Nanobody variants against a YCII-related domain-containing protein

The target is a YCII-related domain-containing protein from Actinomycetes.

Target sequence (possibly a single domain): MKYVLLFVDTEQFAADLEAMSPADRDRAFERVDAWMAEHAGVIRGGSKLQGPHTATTVRLDAPEPIVTDGPFVEGKEVVSGYLEVDVADLDEALRMVRGWPGCPVVEIRPLES

Starting nanobody, numbered sequentially along the chain: ELQLVESGGGLVQAGGSLTVSCAASGFTLEVLWDGWSRQAPGKERELVAGILKYGKITYADTVKGRFTISRDNAKNTLYLQMNSLKPEDTAMYYCARLVRLEPGTWNVRMYWGQGTQVTVSG

All structures and effects on binding are computed, not measured, and reflect how a structure prediction model judges each interface.

Variant 1. Pro103Ser+Trp106Tyr alters the binder's CDR3. Pro103 has no stable target contact, whereas Trp106 lies against target Phe7, Met36, Ser47, Lys48, Gly81, Leu83 and Trp100. The pair is predicted to improve binding over the starting design, and the variant becomes the incumbent. Tyr106 keeps these neighbours and adds a hydrogen bond to target Ser80 and a main-chain bond with Ser47, while Ser103 only grazes target Asp33. An aromatic ring with a hydroxyl may suit this partly polar site, although neither mutation is tested alone.

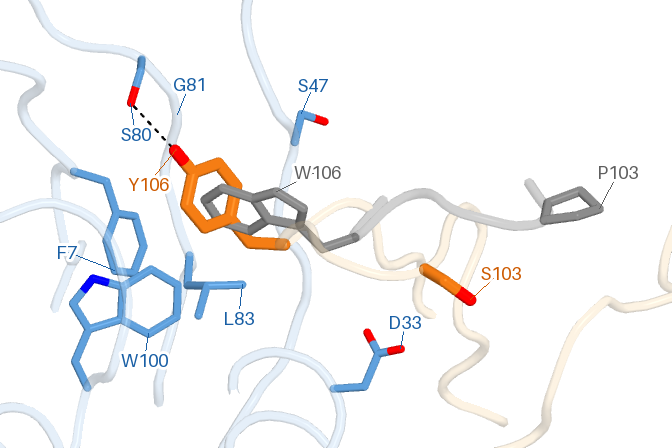
Pro103Ser+Trp106Tyr near target Phe7, Asp33, Ser47 and Ser80, with old side chains gray, new ones orange and target residues blue. Dashes in these pictures mark polar contacts in a single prediction; the discussion ignores those that don't recur across predictions.

Variant 2. Arg109Leu replaces a CDR3 arginine that has no persistent partner on the target. The variant ranks far worse than the incumbent. Leu109 only brushes target Arg44 and Gly45, and binder Arg100 and Gly104 lose hydrogen bonds to target Asp33. The direct contacts do not explain so large an effect; the arginine may instead support the loop's conformation.

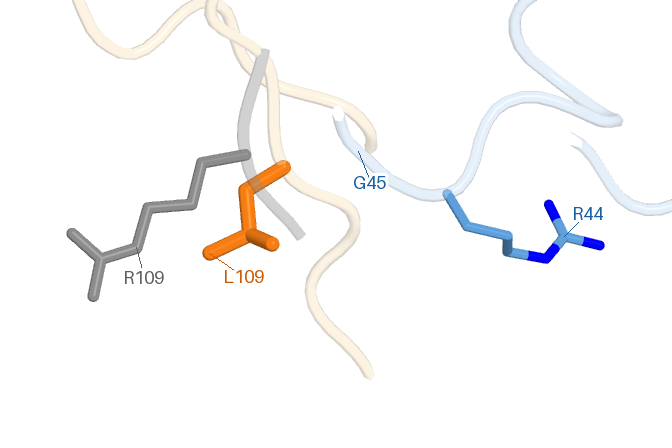
Arg109Leu beside target Arg44 and Gly45.

Variant 3. Leu52Asn+Met110Thr changes a CDR2 leucine that touches target Ala40 and a CDR3 methionine that rests on target Arg44. The predicted effect is positive, and both mutations are carried forward. Asn52 meets target Ala37 and hydrogen-bonds to its backbone. Thr110 bonds to the backbone of target Ile43 and pairs with Arg44 through the main chain. Binder Lys53 also gains a salt bridge to target Asp33. Short polar residues plausibly satisfy exposed target backbone here, but their separate contributions are unresolved.

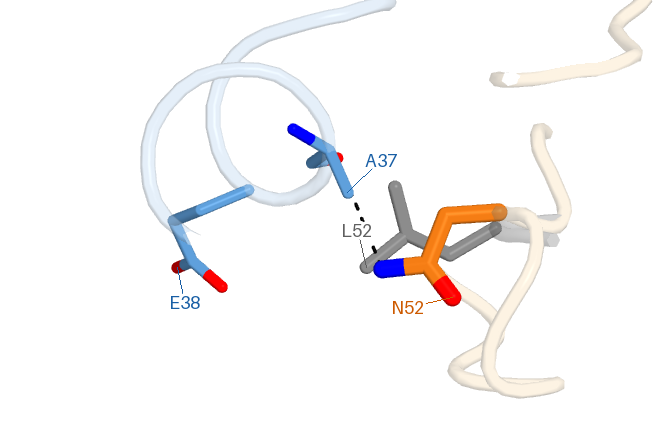
Leu52Asn near target Ala37 and Glu38, with the old binder superimposed on the new pose.

Variant 4. Tyr106Thr removes the ring that contacts target Phe7, Ser47, Lys48, Gly81 and Trp100, at a residue that also bonds to the Ser47 backbone. Predicted binding is essentially unchanged, and the incumbent keeps Tyr106. Thr106 touches only target Met36, while binder Asn107 settles against target Ser47. The contacts do not explain why so much packing can be given up without an evident cost.

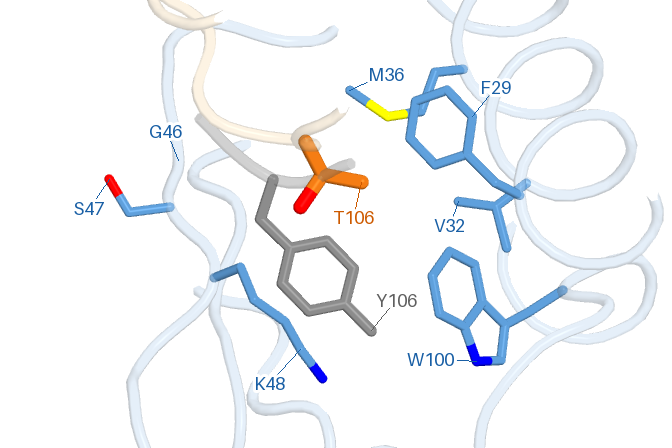
Tyr106Thr with target Met36, Ser47, Lys48 and Trp100.

Variant 5. Asn52Tyr+Tyr106Trp enlarges both the residue bonded to the backbone of target Ala37 and the ring seated among target Phe7, Ser47, Lys48, Gly81 and Trp100. The combination is predicted to impair binding strongly. Tyr52 lies against target Ala40, and Trp106 reaches target Met36, Tyr82 and Leu83 but lacks the Ser47 hydrogen bond and the Trp100 contact. A salt bridge from binder Lys56 to target Glu38 also disappears. Added bulk at either site may displace useful polar interactions.

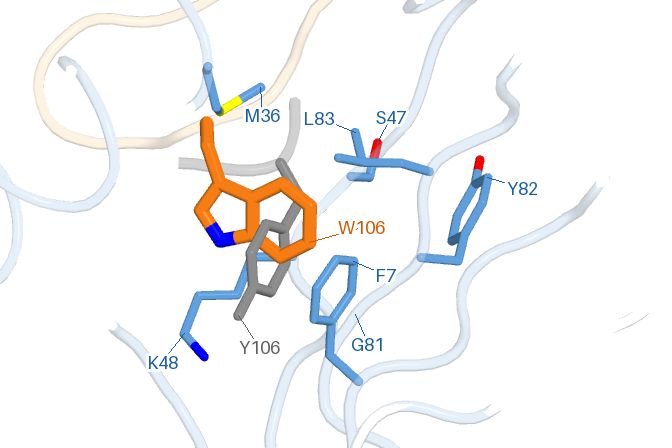
Tyr106Trp among target Phe7, Met36, Ser47, Tyr82 and Leu83.

Variant 6. Asn52Trp changes only the asparagine that touches and hydrogen-bonds to target Ala37. The predicted effect is strongly negative. Trp52 spreads over Asp33, Ala34 and Ala37 of the target helix, without the hydrogen bond, and binder Lys56 again loses its salt bridge to target Glu38. A large ring here probably disturbs how CDR2 sits on the helix, despite touching more of it.

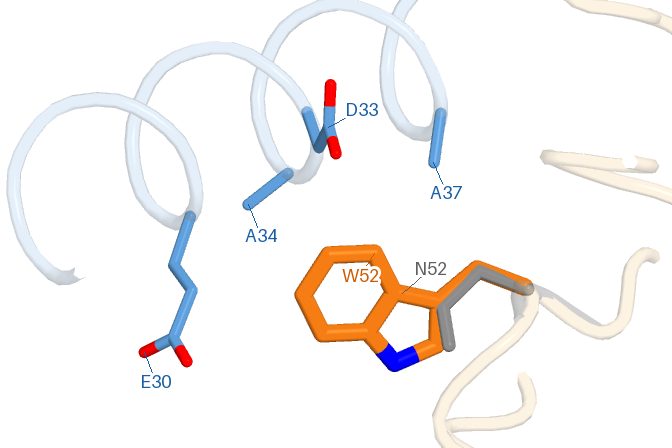
Asn52Trp near target Asp33, Ala34 and Ala37, with the old binder superimposed on the new pose.

Variant 7. Tyr54Trp enlarges a CDR2 aromatic residue that rests on target Ala37. This variant ranks better and becomes the incumbent. Trp54 lies along target Glu30, Asp33 and Ala34, while binder Leu32 and Lys53 close in on Asp33 and binder Trp33 gains target Ala37. The broader indole seems to cover the helix well enough to outweigh the loss of the binder's Asn52 hydrogen bond and its contacts with target Gly41.

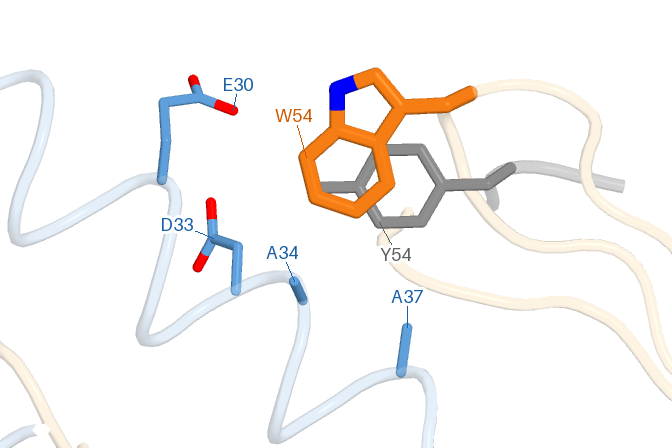
Tyr54Trp with target Glu30, Asp33, Ala34 and Ala37.

Variant 8. Tyr106Ser shortens the residue that now contacts target Phe7, Ser47, Lys48, Ser80, Gly81 and Trp100. It is predicted to impair binding severely. Ser106 makes only glancing contacts, and binder Leu32 and Lys53 no longer press against target Asp33. Loss of the ring is an incomplete explanation, because threonine is tolerated in variant 4. Threonine's extra methyl group may compensate by touching target Met36, or the ring may matter more once the binder carries Trp54.

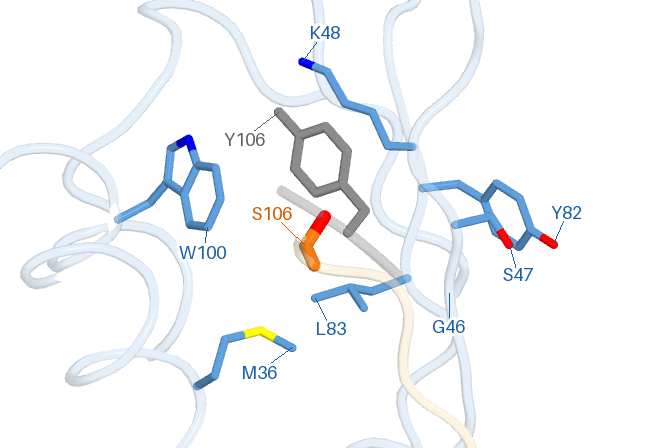
Tyr106Ser with target Met36, Gly46, Ser47, Lys48 and Leu83.

Variant 9. Trp33Val+Gly104Trp shrinks a CDR1 residue lying on target Ala37 and Ala40 and adds bulk at a CDR3 glycine that skims target Lys48. The result ranks far worse than the incumbent. Val33 retains both alanines and Trp104 leans on target Lys48, but binder Leu32 loses target Asp33 and binder Tyr106 loses target Ser80. Thinner coverage of the helix or loss of glycine's flexibility could be responsible.

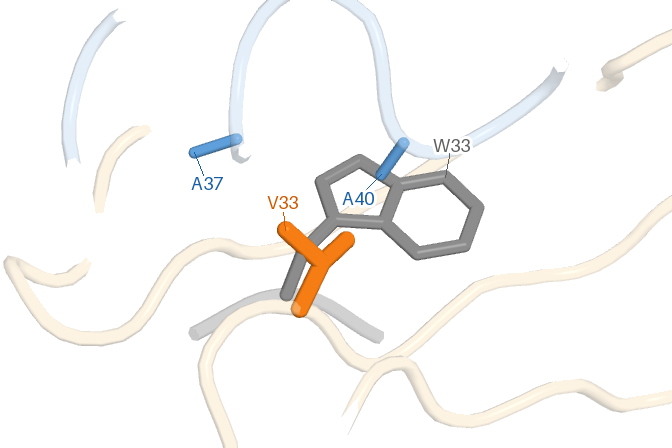
Trp33Val beside target Ala37 and Ala40.

Variant 10. Lys53Asn+Tyr106Trp replaces the lysine salt-bridged to target Asp33 and the tyrosine that sits by target Phe7, Ser80 and Trp100 and bonds to Ser47. The predicted effect is large and negative. Asn53 scarcely reaches target Ala37 and forms no salt bridge. Trp106 extends to target Phe29, Val32 and Met36 but gives up the main-chain bond. The added hydrophobic contact apparently fails to offset the polar losses, though this pair cannot show which mutation costs more.

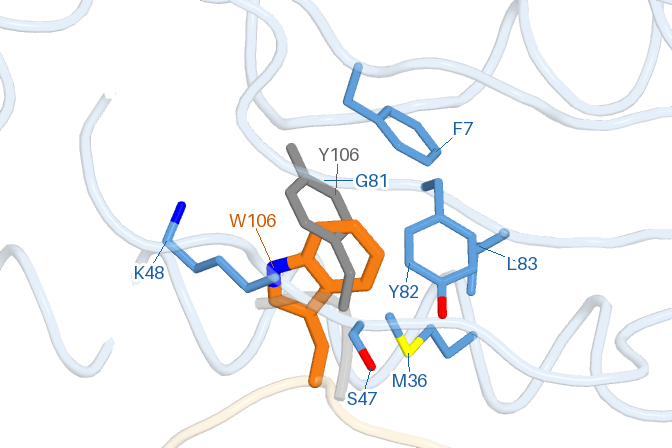
Tyr106Trp with target Phe7, Met36, Ser47, Lys48 and Tyr82.

Variant 11. Trp54Pro+Tyr106Asp substitutes the CDR2 ring on target Glu30, Asp33 and Ala34 and the CDR3 ring in the site around target Phe7 and Trp100. The variant ranks far worse. No reliable binding arrangement emerges, so new contacts cannot be assigned. Proline may distort CDR2, and aspartate would bring a charge into a largely nonpolar site, but both explanations are conjecture.

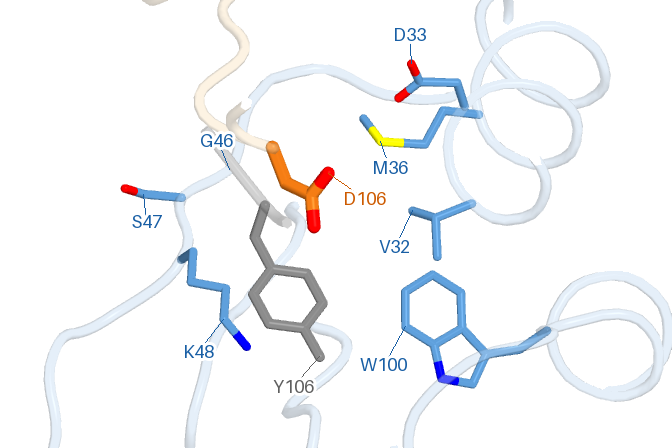
Tyr106Asp with target Met36, Ser47, Lys48 and Trp100.

Variant 12. Asn107Trp+Arg109His alters an asparagine hydrogen-bonded to the backbone of target Lys48 and an arginine at the fringe of target Arg44 and Gly45. Together they are predicted to impair binding greatly. Trp107 rests on target Ser47 without that bond, and His109 remains peripheral. The binder shifts, and its Tyr106 loses contact with target Phe7 and Ser47. Either mutation may unsettle the alignment of CDR3 along the target strand.

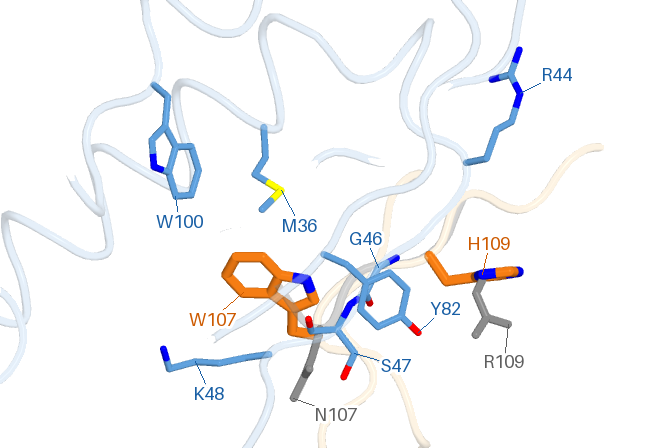
Asn107Trp+Arg109His near target Arg44, Gly46, Ser47 and Lys48.

Variant 13. Asn107Pro changes only the residue bonded to the backbone of target Lys48. A strongly negative effect is predicted. Pro107 still touches that lysine, but the hydrogen bond is gone, and no other contacts change. Proline cannot donate a hydrogen bond and restricts the main chain, both likely drawbacks in a segment that runs alongside a strand.

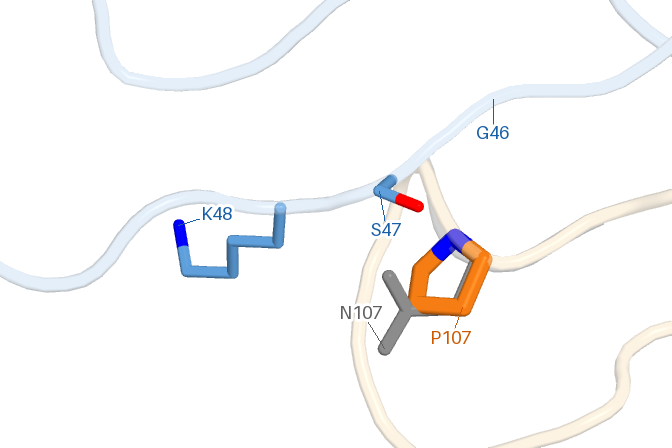
Asn107Pro beside target Gly46, Ser47 and Lys48.

Variant 14. Lys53Asn, now on its own, removes the CDR2 lysine that lies against target Asp33 and pairs with its charge. It ranks far worse than the incumbent. Asn53 has only a faint contact with target Ala37, while binder Leu32 loses target Asp33 and binder Leu98 loses target Met36. The lysine's reach and positive charge probably help hold the binder on the helix, and their loss alone could account for variant 10.

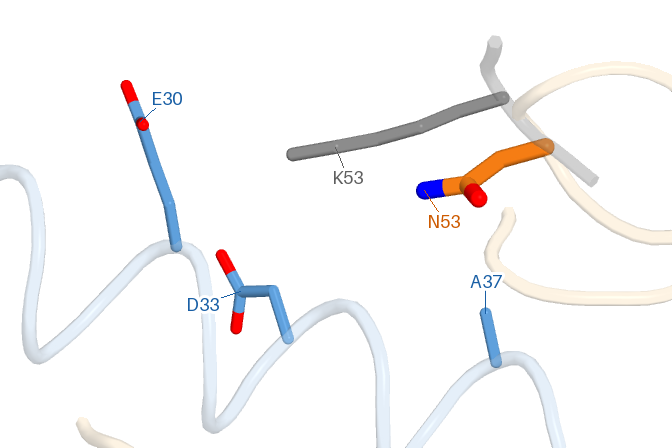
Lys53Asn with target Glu30, Asp33 and Ala37.

Variant 15. Val108Ala trims a CDR3 residue whose side chain meets target Met36 and whose main chain pairs with target Gly46. The mutation is predicted to impair binding substantially. Ala108 preserves the main-chain bond but no longer reaches the methionine, and binder Leu32 and Lys53 lose their packing against target Asp33. Backbone pairing appears insufficient here without hydrophobic support from the side chain.

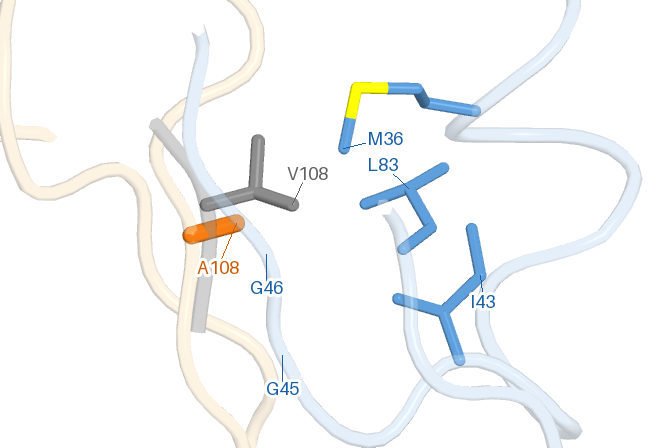
Val108Ala near target Met36, Gly46 and Leu83.

Variant 16. Trp33Met+Tyr106Asn exchanges the CDR1 ring on target Ala37 and Ala40 and the CDR3 ring among target Phe7, Ser47, Lys48, Ser80, Gly81 and Trp100. The predicted effect is sharply negative. The binder cannot be placed on the target with confidence, leaving no contacts to interpret. Removing aromatic surface from both loops may leave too little to fix its orientation.

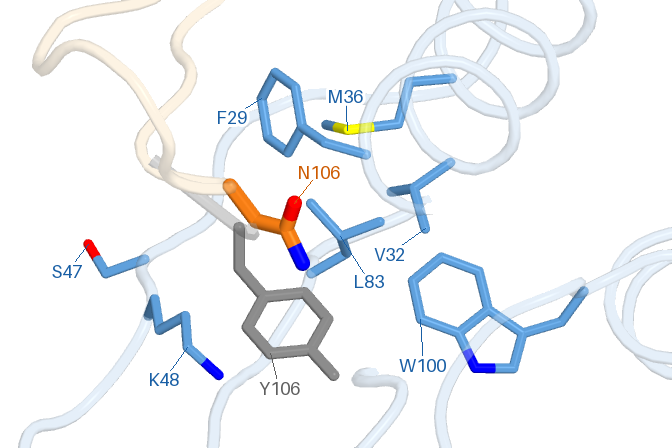
Tyr106Asn with target Met36, Ser47, Lys48 and Trp100.

Variant 17. Tyr106His+Val108Ile changes the tyrosine beside target Phe7, Ser47 and Trp100 and the valine that engages target Met36 and Gly46. This pair ranks far worse. His106 moves to target Phe29, Val32 and Met36, bonding to the Phe29 backbone instead of Ser47. Ile108 keeps the valine's contacts and adds target Leu83. The histidine's departure from the strand is a plausible cause, but crowding by isoleucine cannot be excluded.

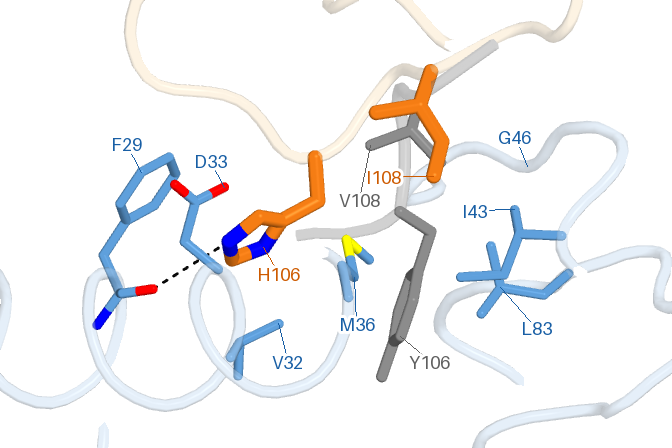
Tyr106His+Val108Ile with target Phe29, Val32, Met36, Gly46 and Leu83.

The best design overall is variant 7, which carries Leu52Asn+Tyr54Trp+Pro103Ser+Trp106Tyr+Met110Thr. It ranks far better than the starting nanobody, and its interface is predicted with confidence.

Final sequence: ELQLVESGGGLVQAGGSLTVSCAASGFTLEVLWDGWSRQAPGKERELVAGINKWGKITYADTVKGRFTISRDNAKNTLYLQMNSLKPEDTAMYYCARLVRLESGTYNVRTYWGQGTQVTVSG

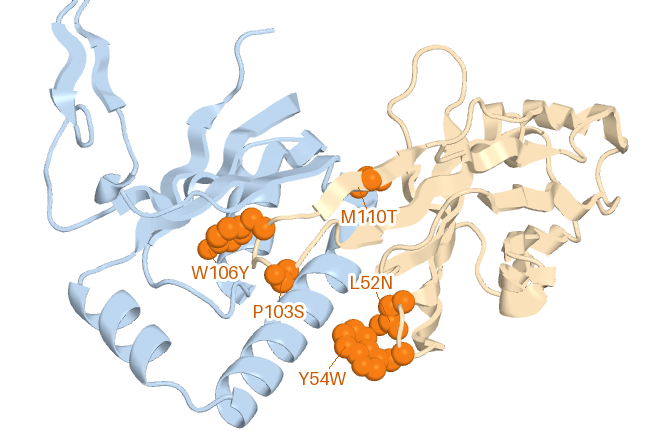
The final complex, with the target pale blue, the binder pale orange and side chains that differ from the start shown as orange spheres.

The predictions favor a binder that engages both the target strand from Arg44 to Lys48 and the helical surface from Glu30 to Ala40. Along the strand, binder Tyr106, Asn107, Val108 and Thr110 hydrogen-bond to the target backbone. The preferred pattern is tyrosine at 106 against target Phe7 and Trp100, a hydrogen-bonding residue at 107, a hydrophobic side chain at 108 that reaches target Met36, and threonine at 110. Threonine is tolerated at 106 in an earlier background, and the gains involving binder Tyr106, Asn52 and Thr110 all come from paired mutations.

On the helix, the predictions favor positive charge near target Asp33, supplied by binder Lys53 and Arg100, with a broad aromatic at binder position 54 and a small polar residue at 52. Binder Trp33 covers target Ala37 and Ala40 and is best retained, although it is never mutated alone. The binder changes to avoid are large rings at 52, loss of the lysine at 53, serine at 106, proline at 107 and alanine at 108. Leucine in place of binder Arg109 is also disfavored, even though that position hardly meets the target.